User: The target is an HTH crp-type domain-containing protein from Cyanophyceae.

Target sequence: MRQQNFRAIVRLEHYLEHVAATQGTVAVAEGEALRARLTYYQIARAIGITYKECVRLFKQLQSGVNYQRGGKITVTDWQRLGEMKE

Starting binder: SEEEKEEVLKLKKDIKSAIEKYLKKPSKKNKKKIDDLLEKLGKYLVITQLDPGVLEDVAVHIAVSEEYEDDEDEIKKGHKKALKILNKDIKANQ

Co-folded model of the target and the binder:
């Protein structure tokens, strides 16, 4: 059980990987769009953070993931997201 | 359902009032009220599967403005933008 210093950013990246793996992606010009629509509210509830924290995390990660209103999420650089994990 | 949409509208009005109070008297208490109501509405939208619509923009303007720690003018500016969006949405749904 790994936990003590688990960051919200790591939980977010892991959650996006999980959703991509279980619900699929579509190739687009800028990367891989998640087939699932995941709003800030849904993600925040799923990984145990506030809505405002979720918004800030996506801003921090904007070099590797794009969020559009309505939960339209495109991962533009999976490697960059993974580098922020550990 | 119609009852769920009415509850969402009520929560939007509660958030509007909380933002207006904060803008008249900025304080940690008034700020916390806004944050608590945003979380309450967000949880409700998840449970009911209703589309948050422009409420994402409301929360984004608030959250992004708060990155300017100790810059009260920038924080107020973000809350004013959020309020303008929320007012327009409430009027469209009355």
């Amino acid at each position: 059980m790994r936990q003590q210093n688990f960051r919200a950013i790591v939980r977010l990246e892991h959650y996006l990987e999980h959703v991509a793996a279980t619900q699929g992606t579509v190739a687009v010009a800028e990367g891989e769009a998640l087939r699932a629509r995941l709003t800030y509210y849904q993600i925040a509830r799923a990984i145990g953070i506030t809505y405002k924290e979720c918004v800030r995390l996506f801003k921090q990660l904007q070099s590797g993931v794009n969020y559009q209103r309505g939960g339209k999420i495109t991962v533009t650089d999976w490697q960059r997201l993974g580098e922020m994990k550990e | 359902s119609e009852e769920e949409k009415e509850e969402v509208l009520k929560l939007k009005k509660d958030i509007k009032s909380a933002i207006e109070k904060y803008l008249k008297k900025p304080s940690k208490k008034n700020k916390k009220k806004i944050d608590d109501l945003l979380e309450k509405l967000g949880k409700y939208l998840v449970i009911t599967q209703l589309d948050p619509g422009v409420l994402e923009d409301v929360a984004v303007h608030i959250a992004v403005s708060e990155e300017y720690e100790d810059d009260e003018d920038e924080i107020k500016k973000g809350h004013k933008k959020a309020l303008k969006i929320l007012n327009k949405d409430i009027k469209a749904n009355q």

Expert: All structures and binding effects here are computed estimates that only experiments could confirm.

User: What does E67W do to the binder?

Expert: Predicted binding is essentially unchanged. Glu67, in helix 3, only grazes the target's Arg56 and Lys59. Tryptophan lies against both and reaches Gln60, but the added contact brings no clear benefit, so the starting design remains the parent.

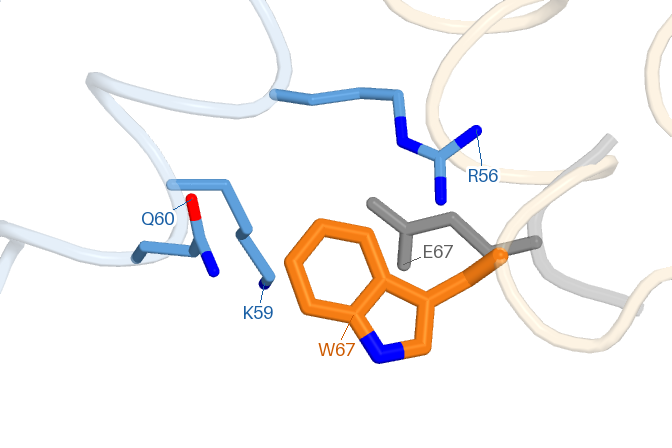
E67W beside the target's Arg56, Lys59 and Gln60, with the old side chain gray, the new one orange and target residues blue. Only one of the repeated predictions is pictured each time, with dashes for its possible hydrogen bonds; the description keeps to bonds found in a majority of the models.

User: And E56R+E67R?

Expert: Computed binding drops sharply, and no reliable complex emerges. The parent's Glu56, in helix 3, sits against the target's Tyr40, Tyr67 and Arg69, hydrogen bonding to Tyr67 and the Gly70 backbone. Both edits put positive charge near basic target residues, so repulsion is plausible, though their effects cannot be separated.

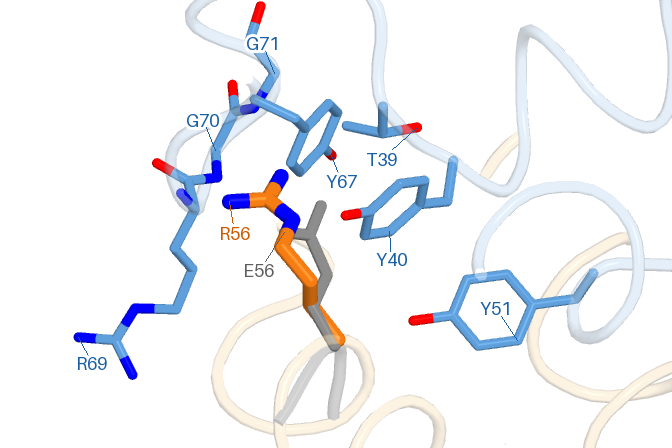
E56R laid onto the parent's pose, near the target's Tyr40, Tyr67, Arg69 and Gly70.

User: What about E66R alone?

Expert: It is predicted to bind far more weakly, with no dependable pose. Glu66, also in helix 3, forms salt bridges with the target's Lys52 and Arg56. Arginine presumably turns that attraction into repulsion.

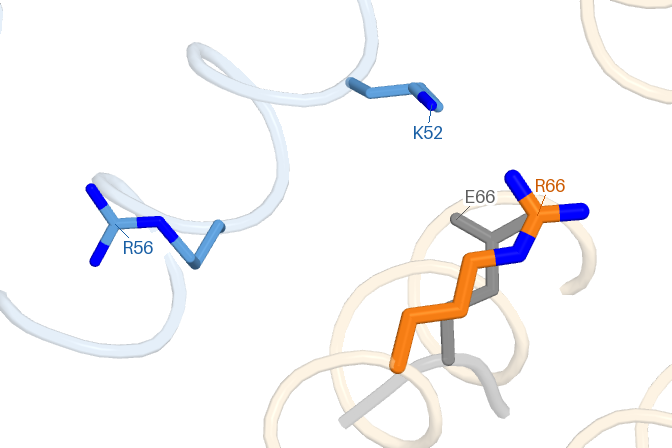
E66R with the target's Lys52 and Arg56.

User: How does D35Q+E67D fare?

Expert: It ranks much lower and cannot be placed confidently on the target. Asp35, in helix 2, has a salt bridge to the target's Lys52 that neutral glutamine cannot make. Position 67 stays acidic but shortens. The lost bridge is the likelier cause, although this step does not isolate it.

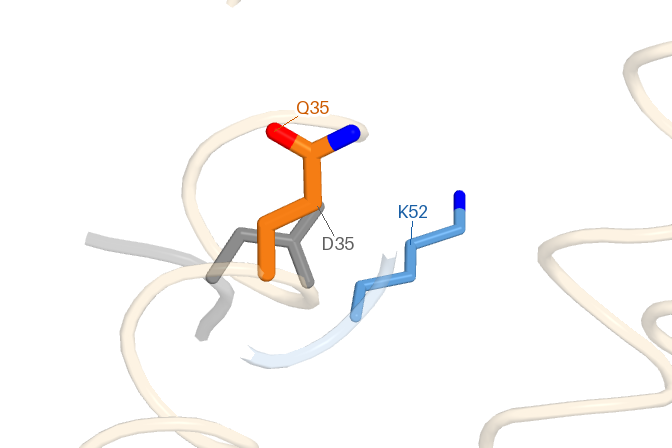
D35Q with the target's Lys52.

User: What happens with E56D+V60E?

Expert: Predicted binding is improved, and this becomes the parent. The shorter Asp56 leaves the target's Arg69 but keeps the hydrogen bonds to Tyr67 and Gly70 and adds one to Tyr51. Val60, in helix 3, rests on the target's Val55. Glu60 keeps that contact, hydrogen bonds to Tyr40 and forms a salt bridge with Lys59. The binder's Lys31 also moves away from the like-charged target Lys52. Either edit could be responsible for the gain.

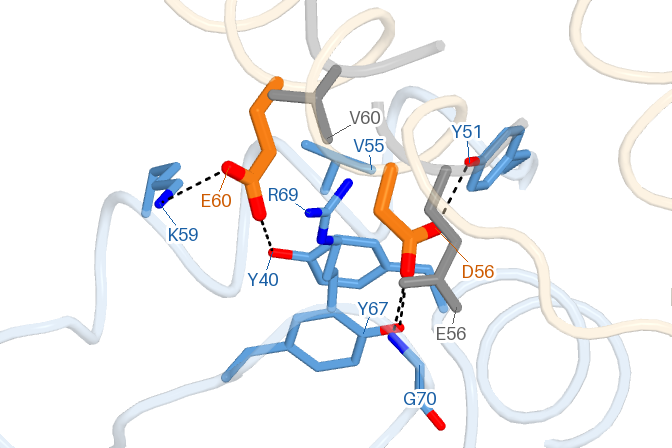
E56D+V60E among the target's Tyr40, Tyr51, Val55, Lys59, Tyr67 and Gly70.

User: What does D56V do?

Expert: The modelled interaction gets far weaker, leaving no trustworthy pose. Valine has neither charge nor side-chain hydrogen bonding, so it probably cannot replace Asp56 among the target's tyrosines and the Gly70 backbone.

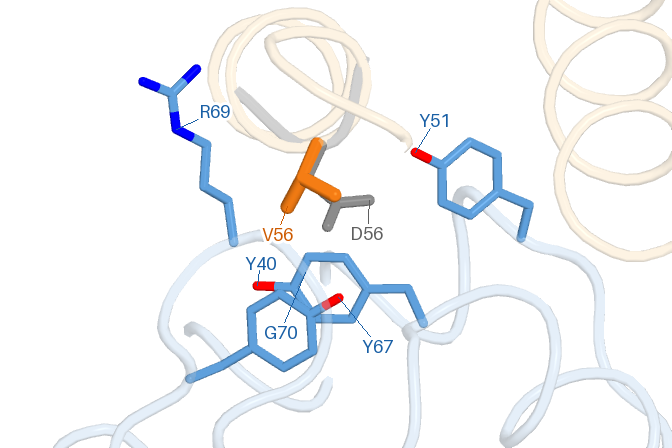
D56V laid onto the parent's pose, near the target's Tyr40, Tyr51, Tyr67 and Gly70.

User: And G53N+V64Q?

Expert: Computed binding goes down. Gly53, in the loop before helix 3, hardly meets the target's Arg69, whereas asparagine leans on it and hydrogen bonds to the Gly70 backbone. However, the binder's Asp56 loses its own bond to Gly70, and Gln64 gives up most of Val64's contact with the target's Lys59. The losses may outweigh the new bond, and the parent stays.

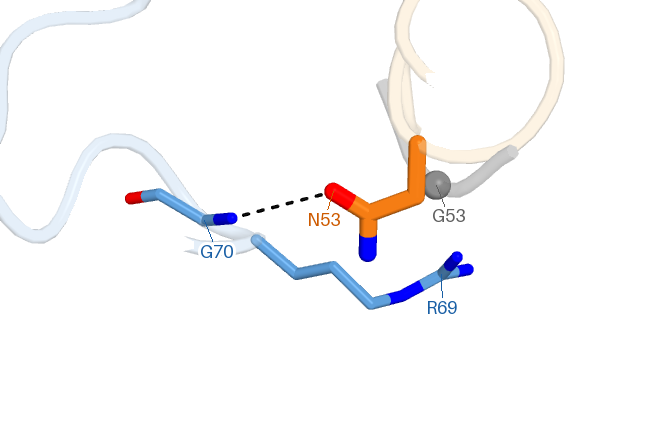
G53N with the target's Arg69 and Gly70.

User: What about K43R+A63G?

Expert: Predicted binding is greatly reduced, with no credible complex. Lys43, in helix 2, lies against the target's Tyr41, and Ala63, in helix 3, against its Val55 and Arg56. Arginine keeps the charge, while glycine removes a methyl group and tends to loosen helices. That makes A63G the stronger suspect, but only by inference.

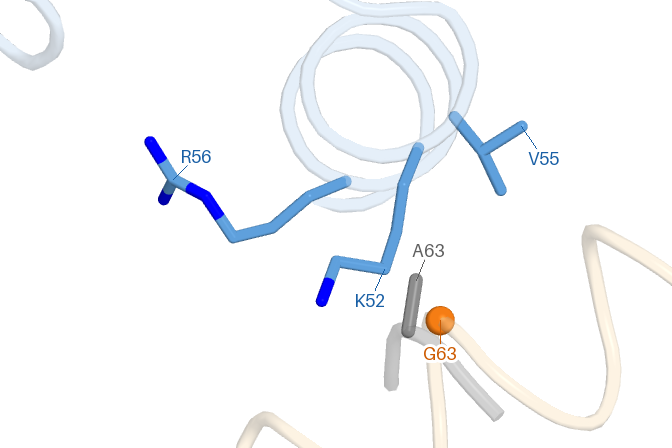
A63G with the target's Lys52, Val55 and Arg56.

User: What does D35Q do by itself?

Expert: It ranks far below the parent, with no convincing pose. Glutamine can hydrogen bond but carries no charge, which suggests that Asp35's salt bridge to the target's Lys52 is important. This edit could also account for the drop with D35Q+E67D.

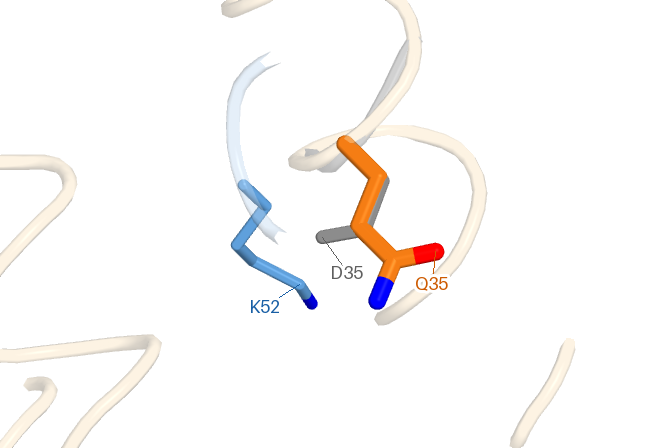
D35Q laid onto the parent's pose, beside the target's Lys52.

User: How about G42A?

Expert: The variant is predicted to bind more tightly and becomes the parent. Gly42, in helix 2, scarcely reaches the target's Tyr41. Alanine's methyl group nestles against both Tyr41 and Tyr51, and the binder's Leu38 and Glu39 gain contact with Tyr51. Filling this gap, and perhaps steadying the helix, seems to outweigh losing the bond from Asp56 to the target's Gly70.

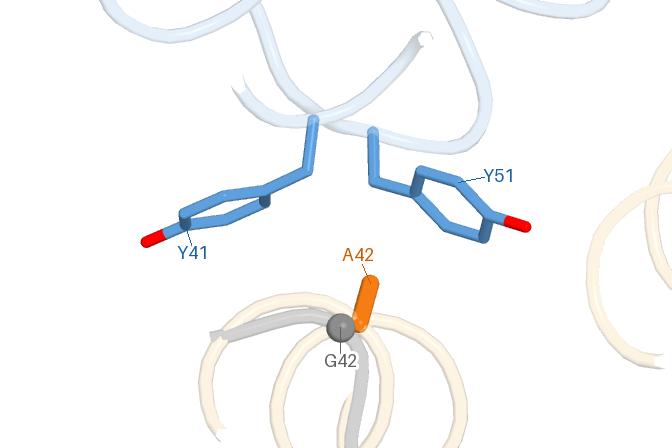
G42A with the target's Tyr41 and Tyr51.

User: And V54Y+L55W?

Expert: Computed binding falls steeply. At the start of helix 3, Tyr54 presses on the target's Arg69, which valine only brushes. Trp55 hydrogen bonds to the target's Tyr51, but leucine's packing and backbone bond there are gone. The binder's Ala59 also leaves the target's Val55. The two large rings may disturb how the helix sits.

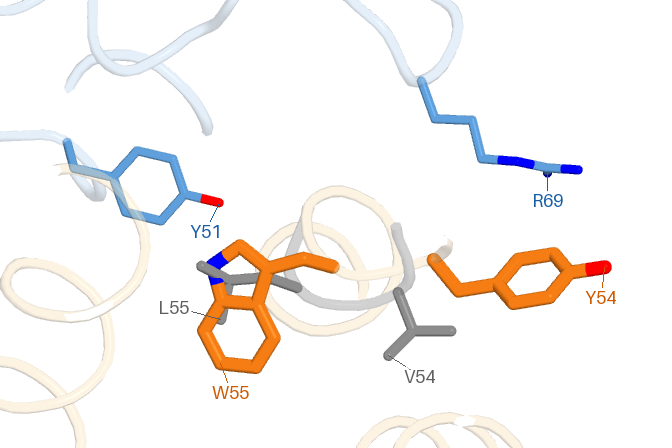
V54Y+L55W with the target's Tyr51 and Arg69.

User: What comes of G53F+L55Q?

Expert: The modelled interaction gets weaker. Phe53 rests on the target's Arg69 but lacks the backbone hydrogen bond that glycine makes to it in this parent. Gln55 keeps leucine's backbone bond to the target's Tyr51 without packing against the ring. The binder's Asp56 also loses packing with the target's Tyr67. Either edit could be costly, and neither is kept.

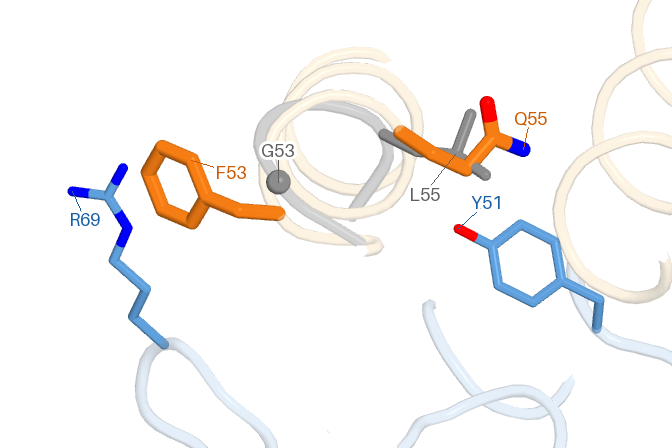
G53F+L55Q with the target's Tyr51 and Arg69.

User: What about E60V+A63F?

Expert: Computed binding goes up, making this the parent. Returning to Val60 sacrifices the salt bridge to the target's Lys59 and the hydrogen bond to Tyr40, but retains packing on Tyr40 and Val55. Where Ala63 touches only the target's Arg56, Phe63 spreads across Tyr51, Lys52 and Val55, with a backbone bond to Arg56. The binder's Asp56 also regains the target's Arg69 and Gly70. The ring's broader coverage is a plausible reason, though the edits are not tested separately.

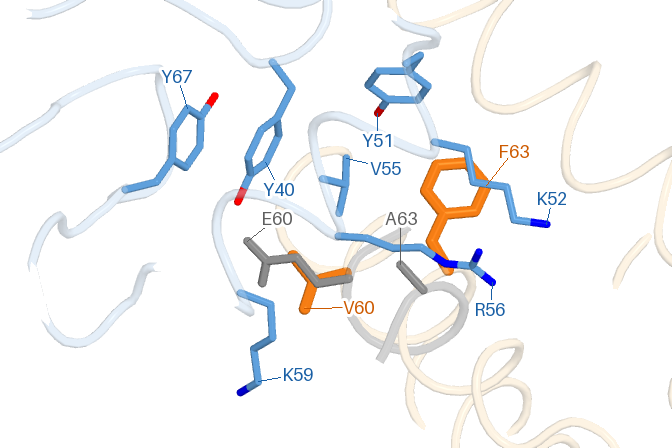
E60V+A63F among the target's Tyr40, Tyr51, Lys52, Val55, Arg56 and Lys59.

User: What does K43R do alone?

Expert: Predicted binding holds about level, so the parent keeps Lys43. Both long, basic side chains lie against the target's Tyr41. This points further toward A63G as the problem in K43R+A63G, although the parent has changed since then.

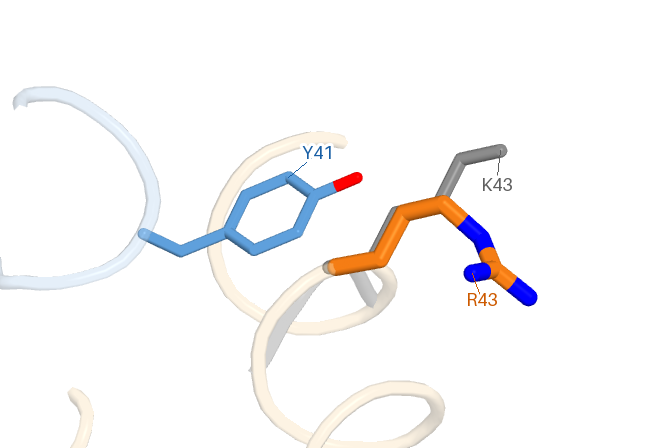
K43R with the target's Tyr41.

User: And E39D+E66D?

Expert: That pair ranks lower. Both residues stay acidic but lose a carbon. Asp66 still forms the salt bridge to the target's Lys52, while Asp39, in helix 2, nearly loses glutamate's contact with Tyr41 and Tyr51. The binder's Pro52 also lifts off the target's Thr39 and Gly70. Reach may matter at position 39, but E66D could contribute too.

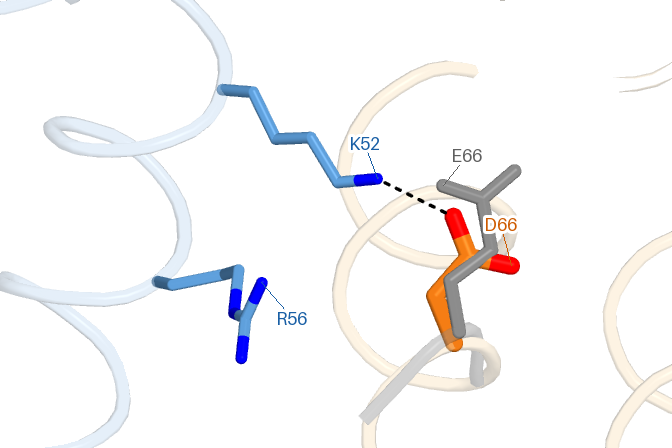
E66D with the target's Lys52 and Arg56.

User: How does L55F+V60I compare?

Expert: Predicted binding is reduced. Phe55, like leucine in this parent, only skims the target's Tyr51, and Ile60 meets Tyr40 and Val55 just as valine does. The contacts do not explain the decline.

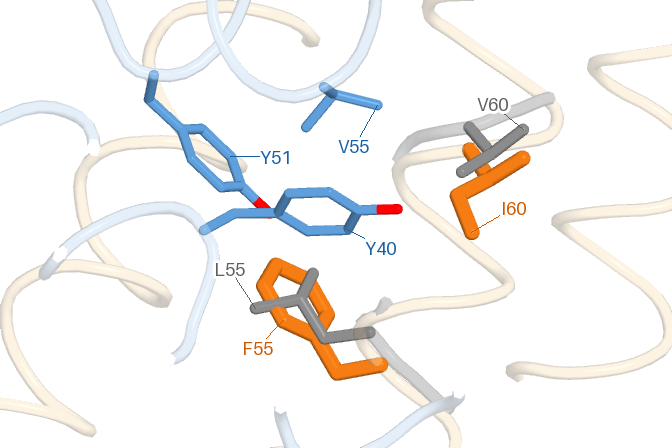
L55F+V60I with the target's Tyr40, Tyr51 and Val55.

User: What does D56T do?

Expert: It is predicted to bind much more weakly. Threonine still touches the target's Tyr67, but loses aspartate's contact with Tyr40 and Arg69 and its hydrogen bonds to Tyr67 and Gly70. As with valine, a neutral, branched side chain appears a poor substitute for a carboxylate here.

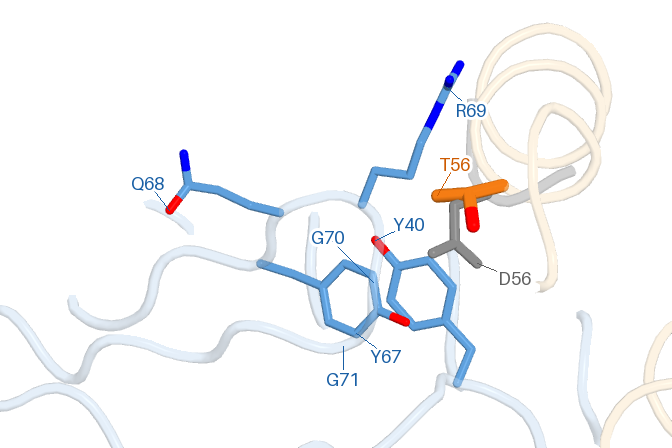
D56T with the target's Tyr40, Tyr67, Arg69 and Gly70.

User: Which design is best overall?

Expert: The one from the E60V+A63F step ranks far above the start and has a confidently predicted interface. It carries G42A+E56D+A63F, with position 60 back at valine.

Final binder: SEEEKEEVLKLKKDIKSAIEKYLKKPSKKNKKKIDDLLEKLAKYLVITQLDPGVLDDVAVHIFVSEEYEDDEDEIKKGHKKALKILNKDIKANQ

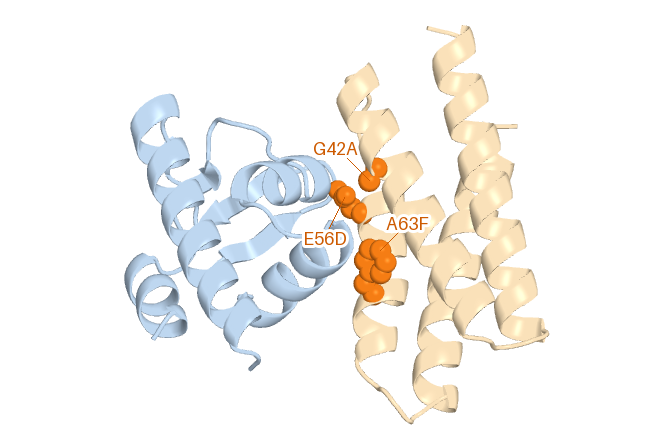
The whole final complex, with the target pale blue, the binder pale orange and side chains that differ from the start as orange spheres.

User: What does this target want from a binder?

Expert: The predictions favor acidic residues around a closely fitted hydrophobic patch. Binder position 56 needs a carboxylate, aspartate in the best design, facing the target's Tyr40, Tyr67, Arg69 and Gly70. Asp35 and Glu66 pair with the target's Lys52, and each suffers badly from the single edit that removes its negative charge.

For packing, the predictions favor a small Ala42 against the target's Tyr41 and Tyr51. With less certainty, since they come from paired edits, they favor the binder's Glu39 on those same rings, Phe63 over the target's Tyr51, Lys52 and Val55, and Val60 on its Tyr40 and Val55. Binder position 43 tolerates arginine, and position 67 tolerates tryptophan.

The predictions argue against neutral residues at binder positions 35 and 56, positive charge facing the target's lysines and arginines, and probably glycine at 63. Every variant that alters binder positions 53 to 55 also ranks lower, though always alongside a second edit.